Engineer: The target is the Gnk2-homologous domain of Arabidopsis thaliana cysteine-rich receptor-like protein kinase 21: AEYIEYKYNTSFGQTNLTEFKSTWQALMDRVINKVDGSLYANSIQELGSFPFRSIYAIAQCNKDLTKLNCEKCLQHLRIDNRSCCRGIQVGYIARTSCFMRWDLQPF

The starting binder is an antibody Fv: VH: QVQLQQSGPRLVRPSQTLSLTCAISGDSITNSDYDWNWIRQSPSRGLEWLGYTLFFYSWYNDYAVSVKSRITVNPDTSRNQFTLQLNSVTPEDTALYYCARSDDDGTLDYWGQGTLVTVSS VL: QSALTQPASVSGSPGQSITISCTGTSSIVGSMDYVSWYQQHPDKAPKVLLYYVDKRPSGVSSRFSGSKSGNTASLTISGLQAEDQADYHCSSNPGYSFVVFGGGTKLTVL

Predicted starting complex, target first:
């Protein structure tokens, strides 16, 4: 077990599951691309049809990582999400060196 | 349109390695939206998922617990294909083998034509 | 045996509706919406009919519909036709395995 996950049981299996998942992936692309020398980023992505809400996300890496290794760690969390957390609307997933968290409310 | 074309030997002796190839046309093995799977089918066990390879910024694999110690699925980007290697086969590995593309939820939307592999002395 | 249980066979007459069940646990079916159905004619590869319990890919007849209640997913074929005679397989994506299949159901059209 190389990762720790936390997930909240919110509306799962709604008719917009495909839209949520694609929006989540677009959001993770955006937030990971915004990670720079500070090894932290946040971003927001609107859900067009899913009760007119936004997904809020942060990503952060340990300060010892290079930018490249931070990105690699965070991209791995997206694969980890497939195993635990597909379509979960509020969640947190972390590895020793990086984490990401998403929510339907600002945080 | 996506097509998956299988090739490989149909007879393998016990204790040897079963090796099959799946060539992809109409899509790329590096398409990060899809996983590239092997499935087998036998009268006694029905359909059985074996494993996949996936490109998503790096290569990832996942394998069924029942074969995890003996299986490897390898991509070949230059030929746009992927292979199944199953080591130390026994007659219980006799089956009709399929390759198939799936999304990340496990929906298998394109299948190869199937290769019947017999494991026998 | 399989983690998903299907009846071994079902039959119906042309024009009738039939339903094929696929039963597992809450972790495999009840709390998951990643249920798919496949049709397989003799000597052919399976073909996806439904995914996400009840969604049809482009080109699949509206005669095929899906539902889920508790730990059982169901495939319903309305207006049964001779070409519907085939094997039908359900599948799910539980966390411990990427895909698990049911044992399959042979549909005979009388």
């Amino acid at each position: 077990a190389e990762y720790i996950e936390y997930k909240y049981n919110t509306s799962f299996g709604q008719t917009n599951l495909t839209e949520f998942k694609s929006t989540w992936q677009a959001l993770m692309d955006r937030v990971i691309n915004k990670v720079d020398g500070s090894l932290y980023a946040n971003s927001i992505q609107e859900l067009g049809s899913f009760p007119f809400r936004s997904i809020y996300a942060i990503a952060q890496c340990n300060k010892d990582l290079t930018k490249l290794n931070c990105e690699k760690c965070l991209q791995h969390l997206r694969i980890d999400n497939r195993s635990c957390c597909r379509g979960i609307q509020v969640g947190y997933i972390a590895r020793t060196s990086c984490f990401m968290r998403w929510d339907l409310q600002p945080f | 349109q996506v097509q998956l074309q299988q090739s490989g030997p149909r007879l393998v002796r016990p204790s040897q390695t079963l090796s099959l190839t799946c060539a992809i046309s109409g899509d790329s093995i590096t398409n990060s939206d899809y996983d590239w799977n092997w499935i087998r089918q036998s009268p006694s066990r029905g359909l059985e998922w074996l494993g996949y390879t996936l490109f998503f910024y790096s290569w990832y694999n996942d394998y069924a617990v029942s074969v995890k110690s003996r299986i490897t699925v390898n991509p070949d980007t230059s030929r746009n294909q992927f292979t199944l290697q199953l080591n130390s086969v026994t007659p219980e590995d006799t089956a009709l083998y399929y390759c198939a593309r799936s999304d990340d939820d496990g929906t298998l939307d394109y299948w190869g034509q199937g290769t019947l592999v017999t494991v026998s002395s | 045996q399989s983690a998903l249980t299907q009846p071994a066979s079902v039959s119906g007459s042309p024009g009738q509706s039939i339903t094929i069940s696929c039963t597992g646990t809450s972790s495999i079916v009840g709390s998951m919406d990643y249920v798919s159905w496949y049709q397989q004619h003799p000597d052919k590869a399976p073909k996806v009919l439904l995914y996400y319990v009840d969604k049809r890919p482009s080109g699949v007849s509206s005669r095929f519909s899906g539902s889920k209640s508790g730990n059982t997913a169901s495939l319903t074929i309305s207006g049964l036709q001779a070409e519907d005679q085939a094997d039908y397989h359900c599948s799910s994506n539980p966390g411990y395995s990427f895909v698990v299949f049911g044992g399959g159901t042979k549909l005979t059209v009388l």

How does it sit?

Analyst: Every structure and outcome here is a model's prediction, untested by experiment. Numbering is sequential along each chain; binder residues are marked heavy or light, and the rest are the target's.

Heavy F56, Y57 and Y60 in CDR-H2 cover a helical patch comprising Q75, H76, R78 and I79. Salt bridges join heavy D35 to R82, heavy D104 to K21, and heavy D105 to K21 and R86. Light Y34 rests against L17 and R86.

Engineer: Light Y34 and N93 hydrogen-bond to R86, while light G30 and S31 have no steady partners. With light G30->R/S31->R/Y34->F/N93->D, would the binder hold on more firmly?

Analyst: No, it is predicted to hold about as firmly, so the start remains the baseline. In a shifted pose, light R30 reaches T10, S11 and F12, light R31 bonds to the C84 and R86 backbones, and light D93 pairs with R86. Lost hydrogen bonds from light Y34 and Y52 may offset these gains.

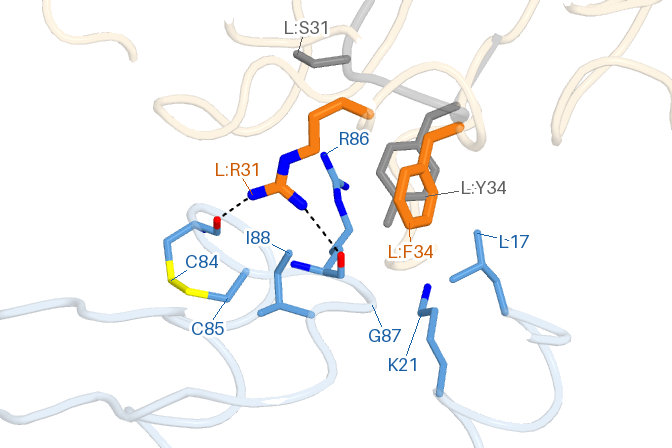
Light Y34->F/S31->R near L17, C84 and R86, with old side chains gray, new ones orange and target residues blue. Dashes in these pictures mark polar contacts in a single prediction; the text goes by what most predictions agree on, which may be fewer bonds.

Engineer: Heavy D104 contacts K21 and R82; heavy S58, like light G30 and S31, lacks steady contacts. Which binds more tightly, heavy S58->F/D104->G/light G30->R/S31->R or the baseline?

Analyst: The variant, by a large predicted margin, and it becomes the baseline. The pose moves, heavy F58 lies against L68, E71 and K72, and heavy L54 meets I79. Heavy G104 bonds to R86 through its backbone, while the new arginines only graze the target. Broader helix coverage may explain the gain, though no substitution is isolated.

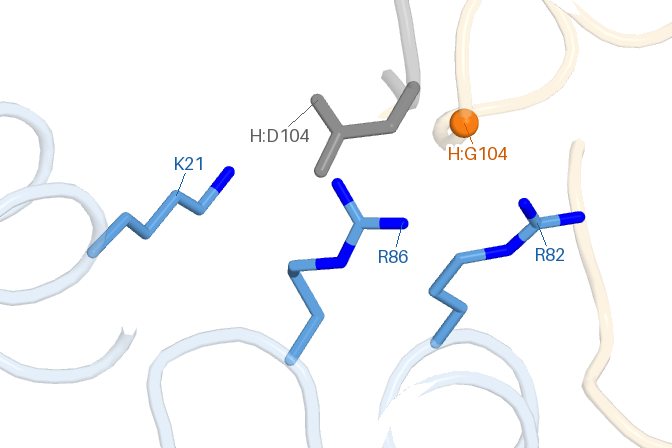
Heavy D104->G beside K21, R82 and R86.

Engineer: Heavy F56 covers Q75, R78 and I79, heavy F58 covers L68, E71 and K72, and light R30 and G95 brush Y6 and S83. Does heavy F56->R/F58->R/light R30->G/G95->S push affinity up or down?

Analyst: Sharply down in the prediction, with no reliable placement. Arginines replacing the rings probably sacrifice packing and repel K72 and R78.

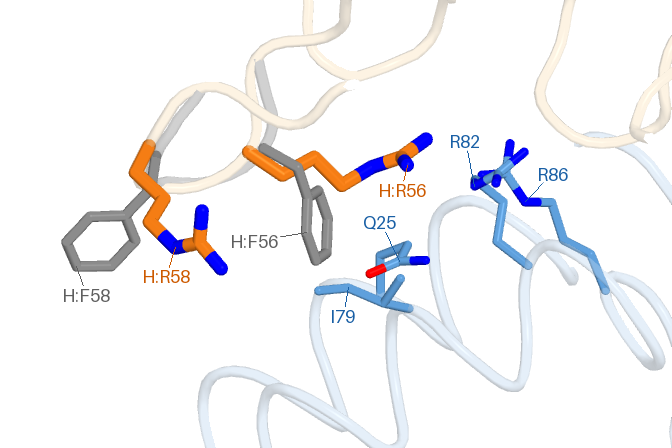
Heavy F56->R/F58->R near Q25, I79 and R82, with the old binder overlaid on the new pose.

Engineer: Heavy G104 bonds to R86, and light R30 grazes Y6. Does reverting them, heavy G104->D/light R30->G, leave binding intact?

Analyst: Yes, predicted binding is essentially untouched, and the baseline stays. Heavy D104 keeps the backbone bond and adds a salt bridge to R86, while heavy Y52 loses its bond to R82. This suggests the earlier gain comes from heavy F58, light R31 or both.

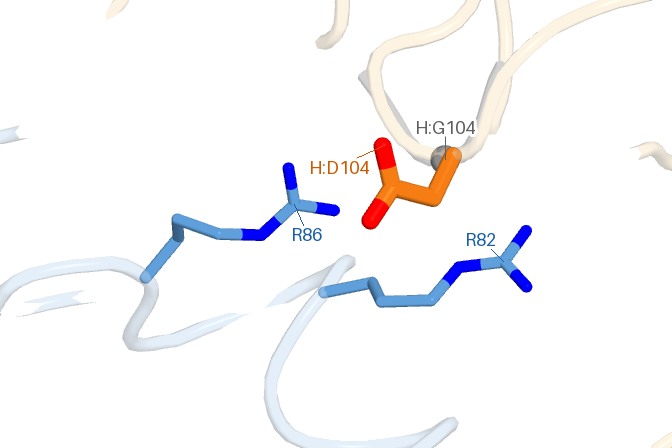
Heavy G104->D beside R82 and R86.

Engineer: Heavy D105 forms a salt bridge with R86, and light G95 skims S83. Would heavy D105->K/light G95->Y grip more firmly?

Analyst: No, less firmly, as modelled. The pose shifts, heavy K105 only brushes R82 and S83, and light Y95 finds no stable partner. Reversing a charge beside this basic patch is the likely cost.

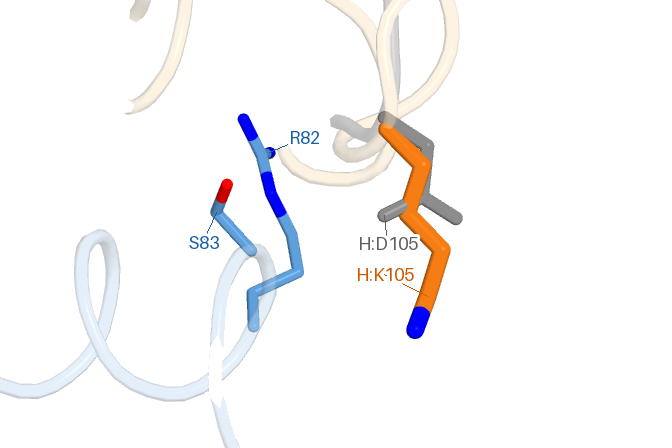
Heavy D105->K near R82 and S83, with the old binder overlaid on the new pose.

Engineer: Heavy L54 and F56 share I79, while light R30 and N93 graze Y6 and R82. Compare heavy L54->W/F56->I/light R30->N/N93->Q with the baseline: which binds more tightly?

Analyst: The baseline is predicted to, by far. The variant has no dependable pose. Tryptophan may crowd I79, and isoleucine may cover the helix less well than a flat ring, but the effects cannot be separated.

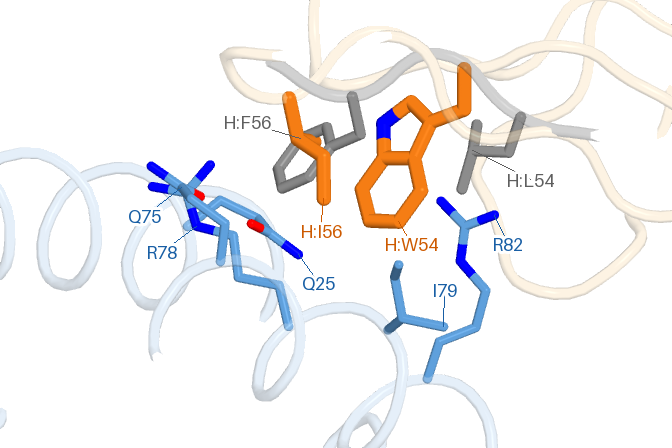
Heavy F56->I/L54->W near Q75, R78 and I79.

Engineer: Heavy Y57 hydrogen-bonds to D29 and leans on Q75. Which way does heavy Y57->D move affinity?

Analyst: Computed affinity falls steeply, and the binder's placement becomes uncertain. Aspartate removes both the ring and the hydrogen-bond donor, and probably repels D29.

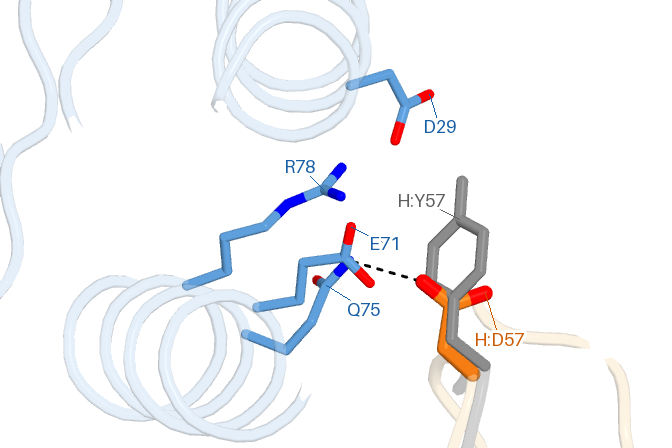
Heavy Y57->D among D29, E71, Q75 and R78.

Engineer: Heavy Y60 bonds to the K72 backbone and covers H76 and I79. Heavy L54 also meets I79, heavy Y57 holds D29, and light R30 skims Y6. Does binding survive heavy L54->Q/Y57->H/Y60->N/light R30->S?

Analyst: No, it is predicted to suffer badly, and no trustworthy pose emerges. These polar replacements plausibly strip away the hydrophobic cover around I79.

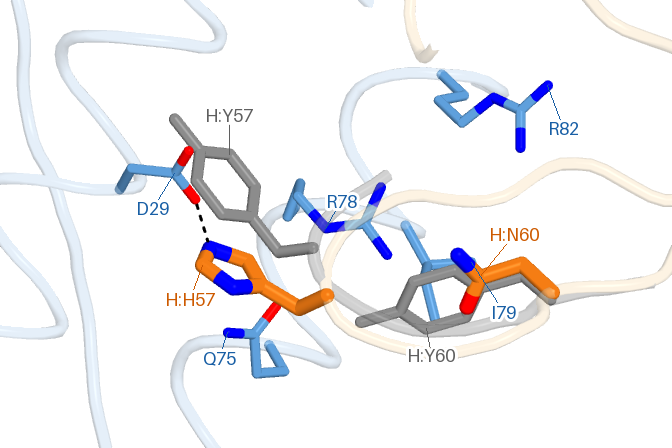
Heavy Y60->N/Y57->H near D29, Q75 and I79, with the old binder overlaid on the new pose.

Engineer: Heavy F58 rests on L68, E71 and K72. Would heavy F58->H hold more firmly?

Analyst: No, the expected hold is about the same, so phenylalanine stays. Histidine keeps the K72 contact, and light R30 gains a bond to Y8. A smaller, more polar ring apparently suffices here.

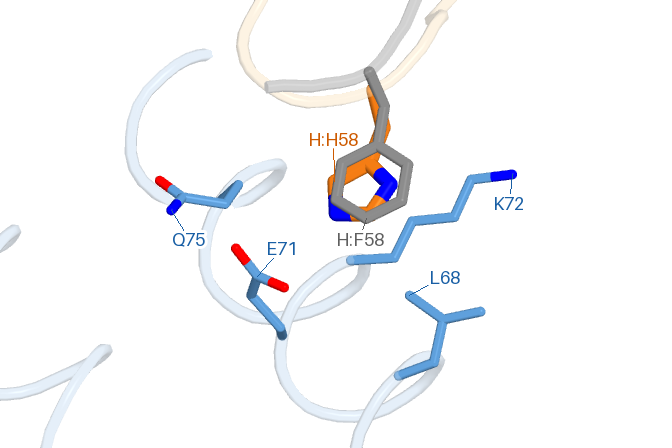
Heavy F58->H beside L68, E71, K72 and Q75.

Engineer: Heavy D105 pairs with R86, and light G95 brushes S83. Which is tighter, heavy D105->W/light G95->Q or the baseline?

Analyst: The baseline, according to the prediction. Tryptophan lies against R82, S83 and R86, but the pose moves, and heavy D35 and Y52 lose their bonds to R82. The added packing seems a poor trade for salt bridges to both arginines.

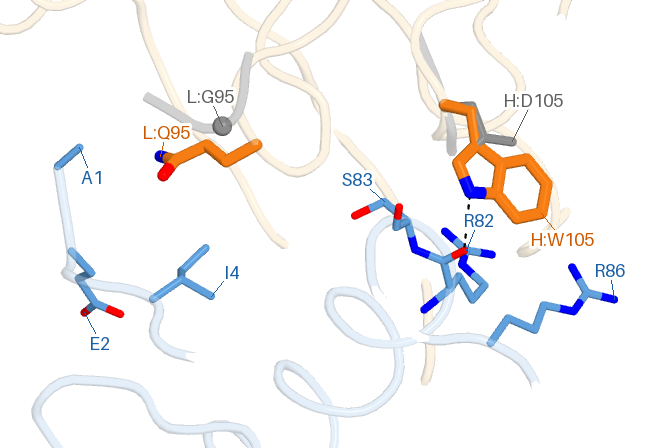
Heavy D105->W/light G95->Q near I4, R82 and R86, with the old binder overlaid on the new pose.

Engineer: Heavy Y60 bonds to the K72 backbone, and light G95 just reaches S83. Does heavy Y60->F/light G95->I raise or lower affinity?

Analyst: Neither, it seems from the model, and the baseline stands. Heavy F60 contacts K72, Q75, H76 and I79, while light I95 meets Y6 and C84. The ring probably matters more than its hydroxyl.

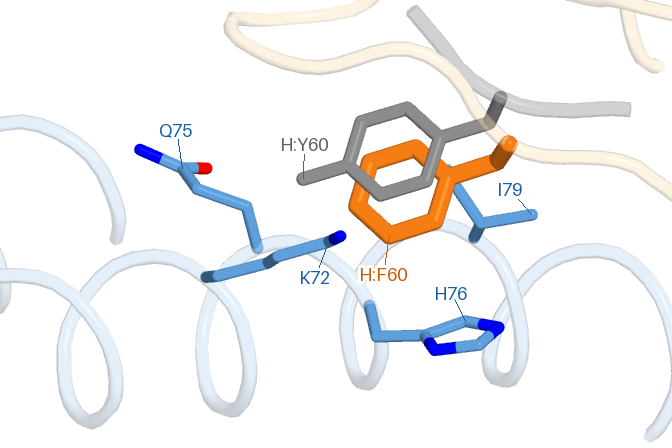
Heavy Y60->F beside K72, Q75, H76 and I79.

Engineer: Heavy L54 touches I79, and heavy G104 bonds to R86. Does heavy L54->I/G104->D preserve binding?

Analyst: Yes, computed binding hardly changes, and neither substitution is kept. Isoleucine still meets I79, and aspartate retains the backbone bond to R86, so both appear to fill the old roles.

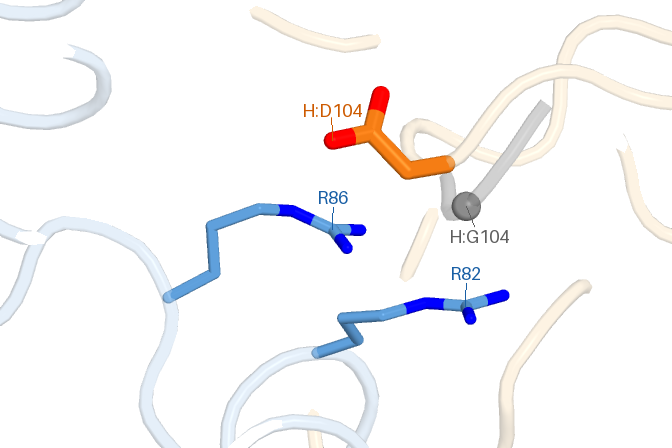
Heavy G104->D with R82 and R86.

Engineer: With heavy Y60 bonded to K72 and heavy G104 to R86, would switching to heavy Y60->F/G104->D strengthen the hold?

Analyst: No, the modelled hold is similar, leaving the baseline in place. Heavy F60 covers the helix, and heavy D104 forms salt bridges with K21 and R86. Those may only repay the cost of taking the charges out of water.

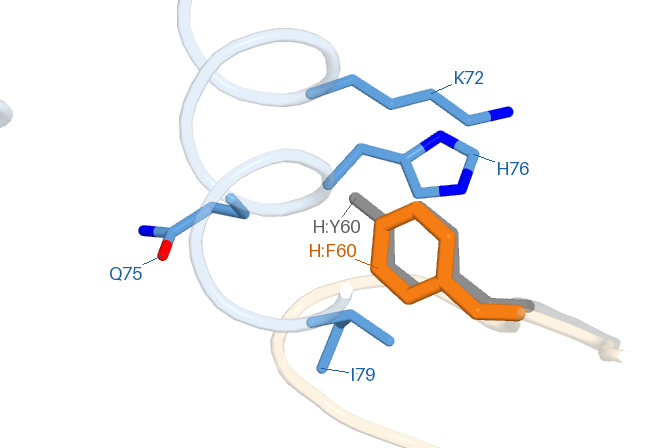
Heavy Y60->F among K72, Q75, H76 and I79.

Engineer: Heavy Y57 engages D29 and Q75. Between heavy Y57->K and the baseline, which binds more tightly?

Analyst: The baseline has the better predicted affinity. Lysine stays against Q75 but loses the D29 hydrogen bond despite its complementary charge. Tyrosine's rigid ring likely positions a donor better than a flexible chain does.

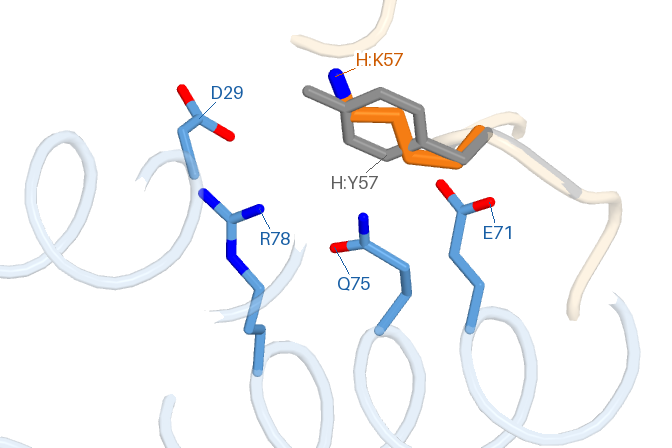
Heavy Y57->K among D29, E71, Q75 and R78.

Engineer: Heavy Y60 contacts K72, H76 and I79; light D33 has no steady partner. Does heavy Y60->F/light D33->N send affinity up or down?

Analyst: Slightly up, as computed, making this the baseline. Heavy F60 again lies along the helix, and light N33 remains unengaged. The other designs with heavy F60 come out level, and the contacts do not explain this small gain.

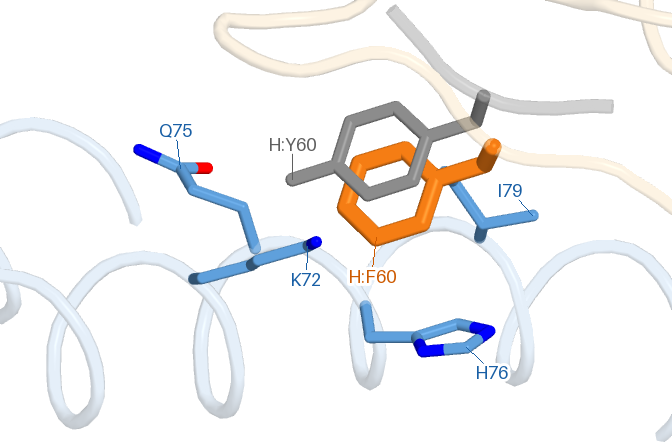
Heavy Y60->F with K72, Q75, H76 and I79.

Engineer: Heavy F58 and F60 now span the helix from L68 to I79. Light R30 is free, and light R31 skims R82, S83 and C84. Does heavy F58->T/F60->S/light R30->M/R31->E leave binding intact?

Analyst: No, predicted binding is severely impaired, with no settled pose. Small hydroxyl side chains probably cannot replace the rings' broad surfaces, though the light-chain changes may contribute.

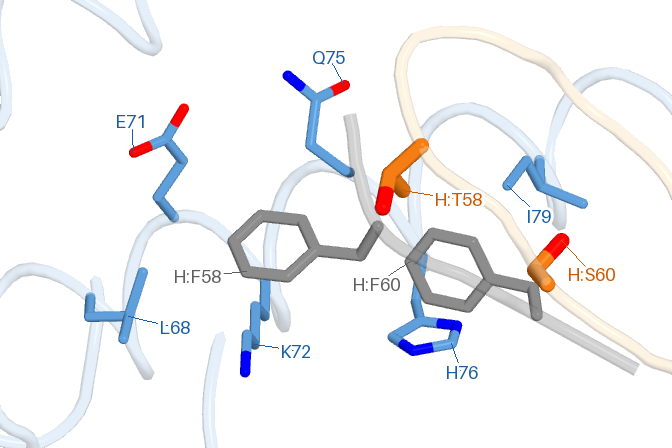
Heavy F58->T/F60->S near L68, K72, H76 and I79.

Engineer: Light N93 currently makes no lasting contact. Would light N93->Y hold the target more firmly?

Analyst: Yes, more firmly in the prediction, and it becomes the baseline. Tyrosine settles against S83, C84 and R86 and bonds to the R86 backbone, while heavy D105 moves its salt bridge from R86 to K21. The larger side chain seems to fill a gap that asparagine leaves open.

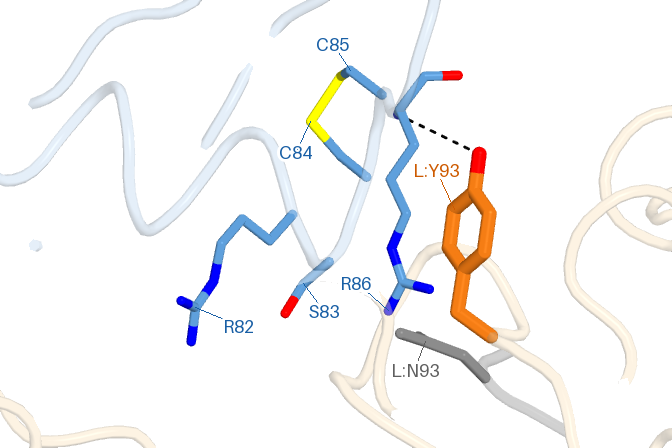
Light N93->Y beside S83, C84 and R86.

Engineer: Besides those light Y93 contacts, light Y34 covers L17 and R86, heavy G104 grazes R82 and R86, and light R30 is free. Which binds more tightly, heavy G104->W/light R30->V/Y34->N/Y93->Q or the baseline?

Analyst: Neither; they are modelled as equivalent, so the baseline stays. Both tyrosines' packing disappears, but in a shifted pose heavy W104 meets R82 and heavy D105 regains its R86 salt bridge, which may compensate.

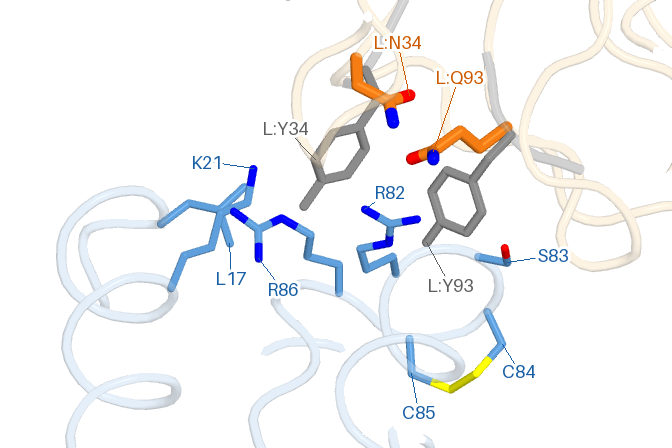
Light Y93->Q/Y34->N near L17, S83, C84 and R86.

Engineer: Light Y34 and Y93 share R86, light K55 brushes Q14, and light R30 lacks a partner. Does light R30->F/Y34->N/K55->S/Y93->E push affinity up or down?

Analyst: Down, by the prediction. Light E93 forms a salt bridge with R86, but light N34 only grazes K21 and R86, and light F30 and S55 find no steady partners. The charge pair apparently cannot replace the lost aromatic packing.

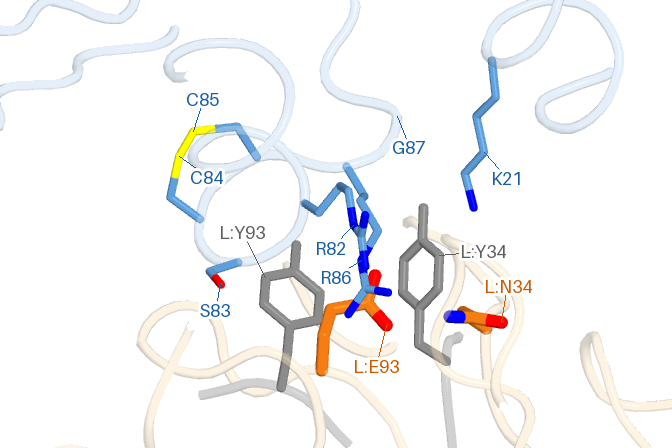
Light Y93->E/Y34->N near K21, S83, C84 and R86.

Engineer: Which design comes out best overall?

Analyst: The one carrying heavy S58->F/Y60->F/D104->G/light G30->R/S31->R/D33->N/N93->Y. It has a confidently modelled interface and is predicted to bind far better than the start: VH: QVQLQQSGPRLVRPSQTLSLTCAISGDSITNSDYDWNWIRQSPSRGLEWLGYTLFFYFWFNDYAVSVKSRITVNPDTSRNQFTLQLNSVTPEDTALYYCARSDGDGTLDYWGQGTLVTVSS VL: QSALTQPASVSGSPGQSITISCTGTSSIVRRMNYVSWYQQHPDKAPKVLLYYVDKRPSGVSSRFSGSKSGNTASLTISGLQAEDQADYHCSSYPGYSFVVFGGGTKLTVL

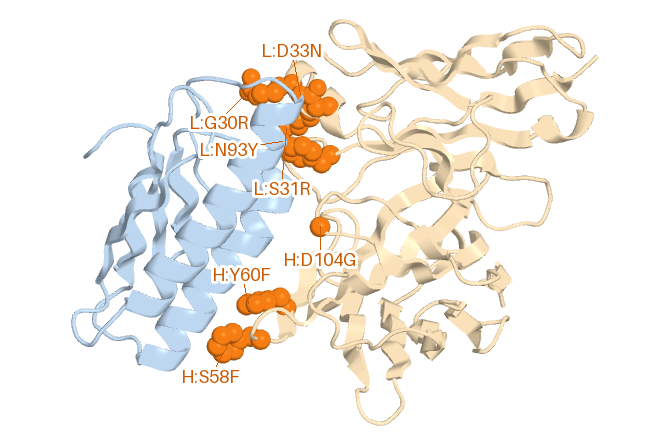
The whole final complex, with the target pale blue, the binder pale orange and side chains that differ from the start as orange spheres.

Engineer: What does this target want from a binder?

Analyst: The predictions favor a largely aromatic CDR-H2 along the helix from L68 to I79. That means leucine or isoleucine at heavy 54, phenylalanine at heavy 56, phenylalanine or histidine at heavy 58, and phenylalanine or tyrosine at heavy 60. Heavy Y57, bonded to D29, has the most direct support, since both lone replacements fare worse.

Around K21, R82 and R86, they favor acids at heavy 35 and 105, with tyrosines at light 34 and 93, although one shifted design with heavy W104 manages without those tyrosines. Heavy 104 and light 30 appear tolerant.

They disfavor designs that trade the CDR-H2 rings for charged or small polar side chains, or replace heavy D105 with lysine or tryptophan. Extra salt bridges alone do not reliably improve predicted affinity.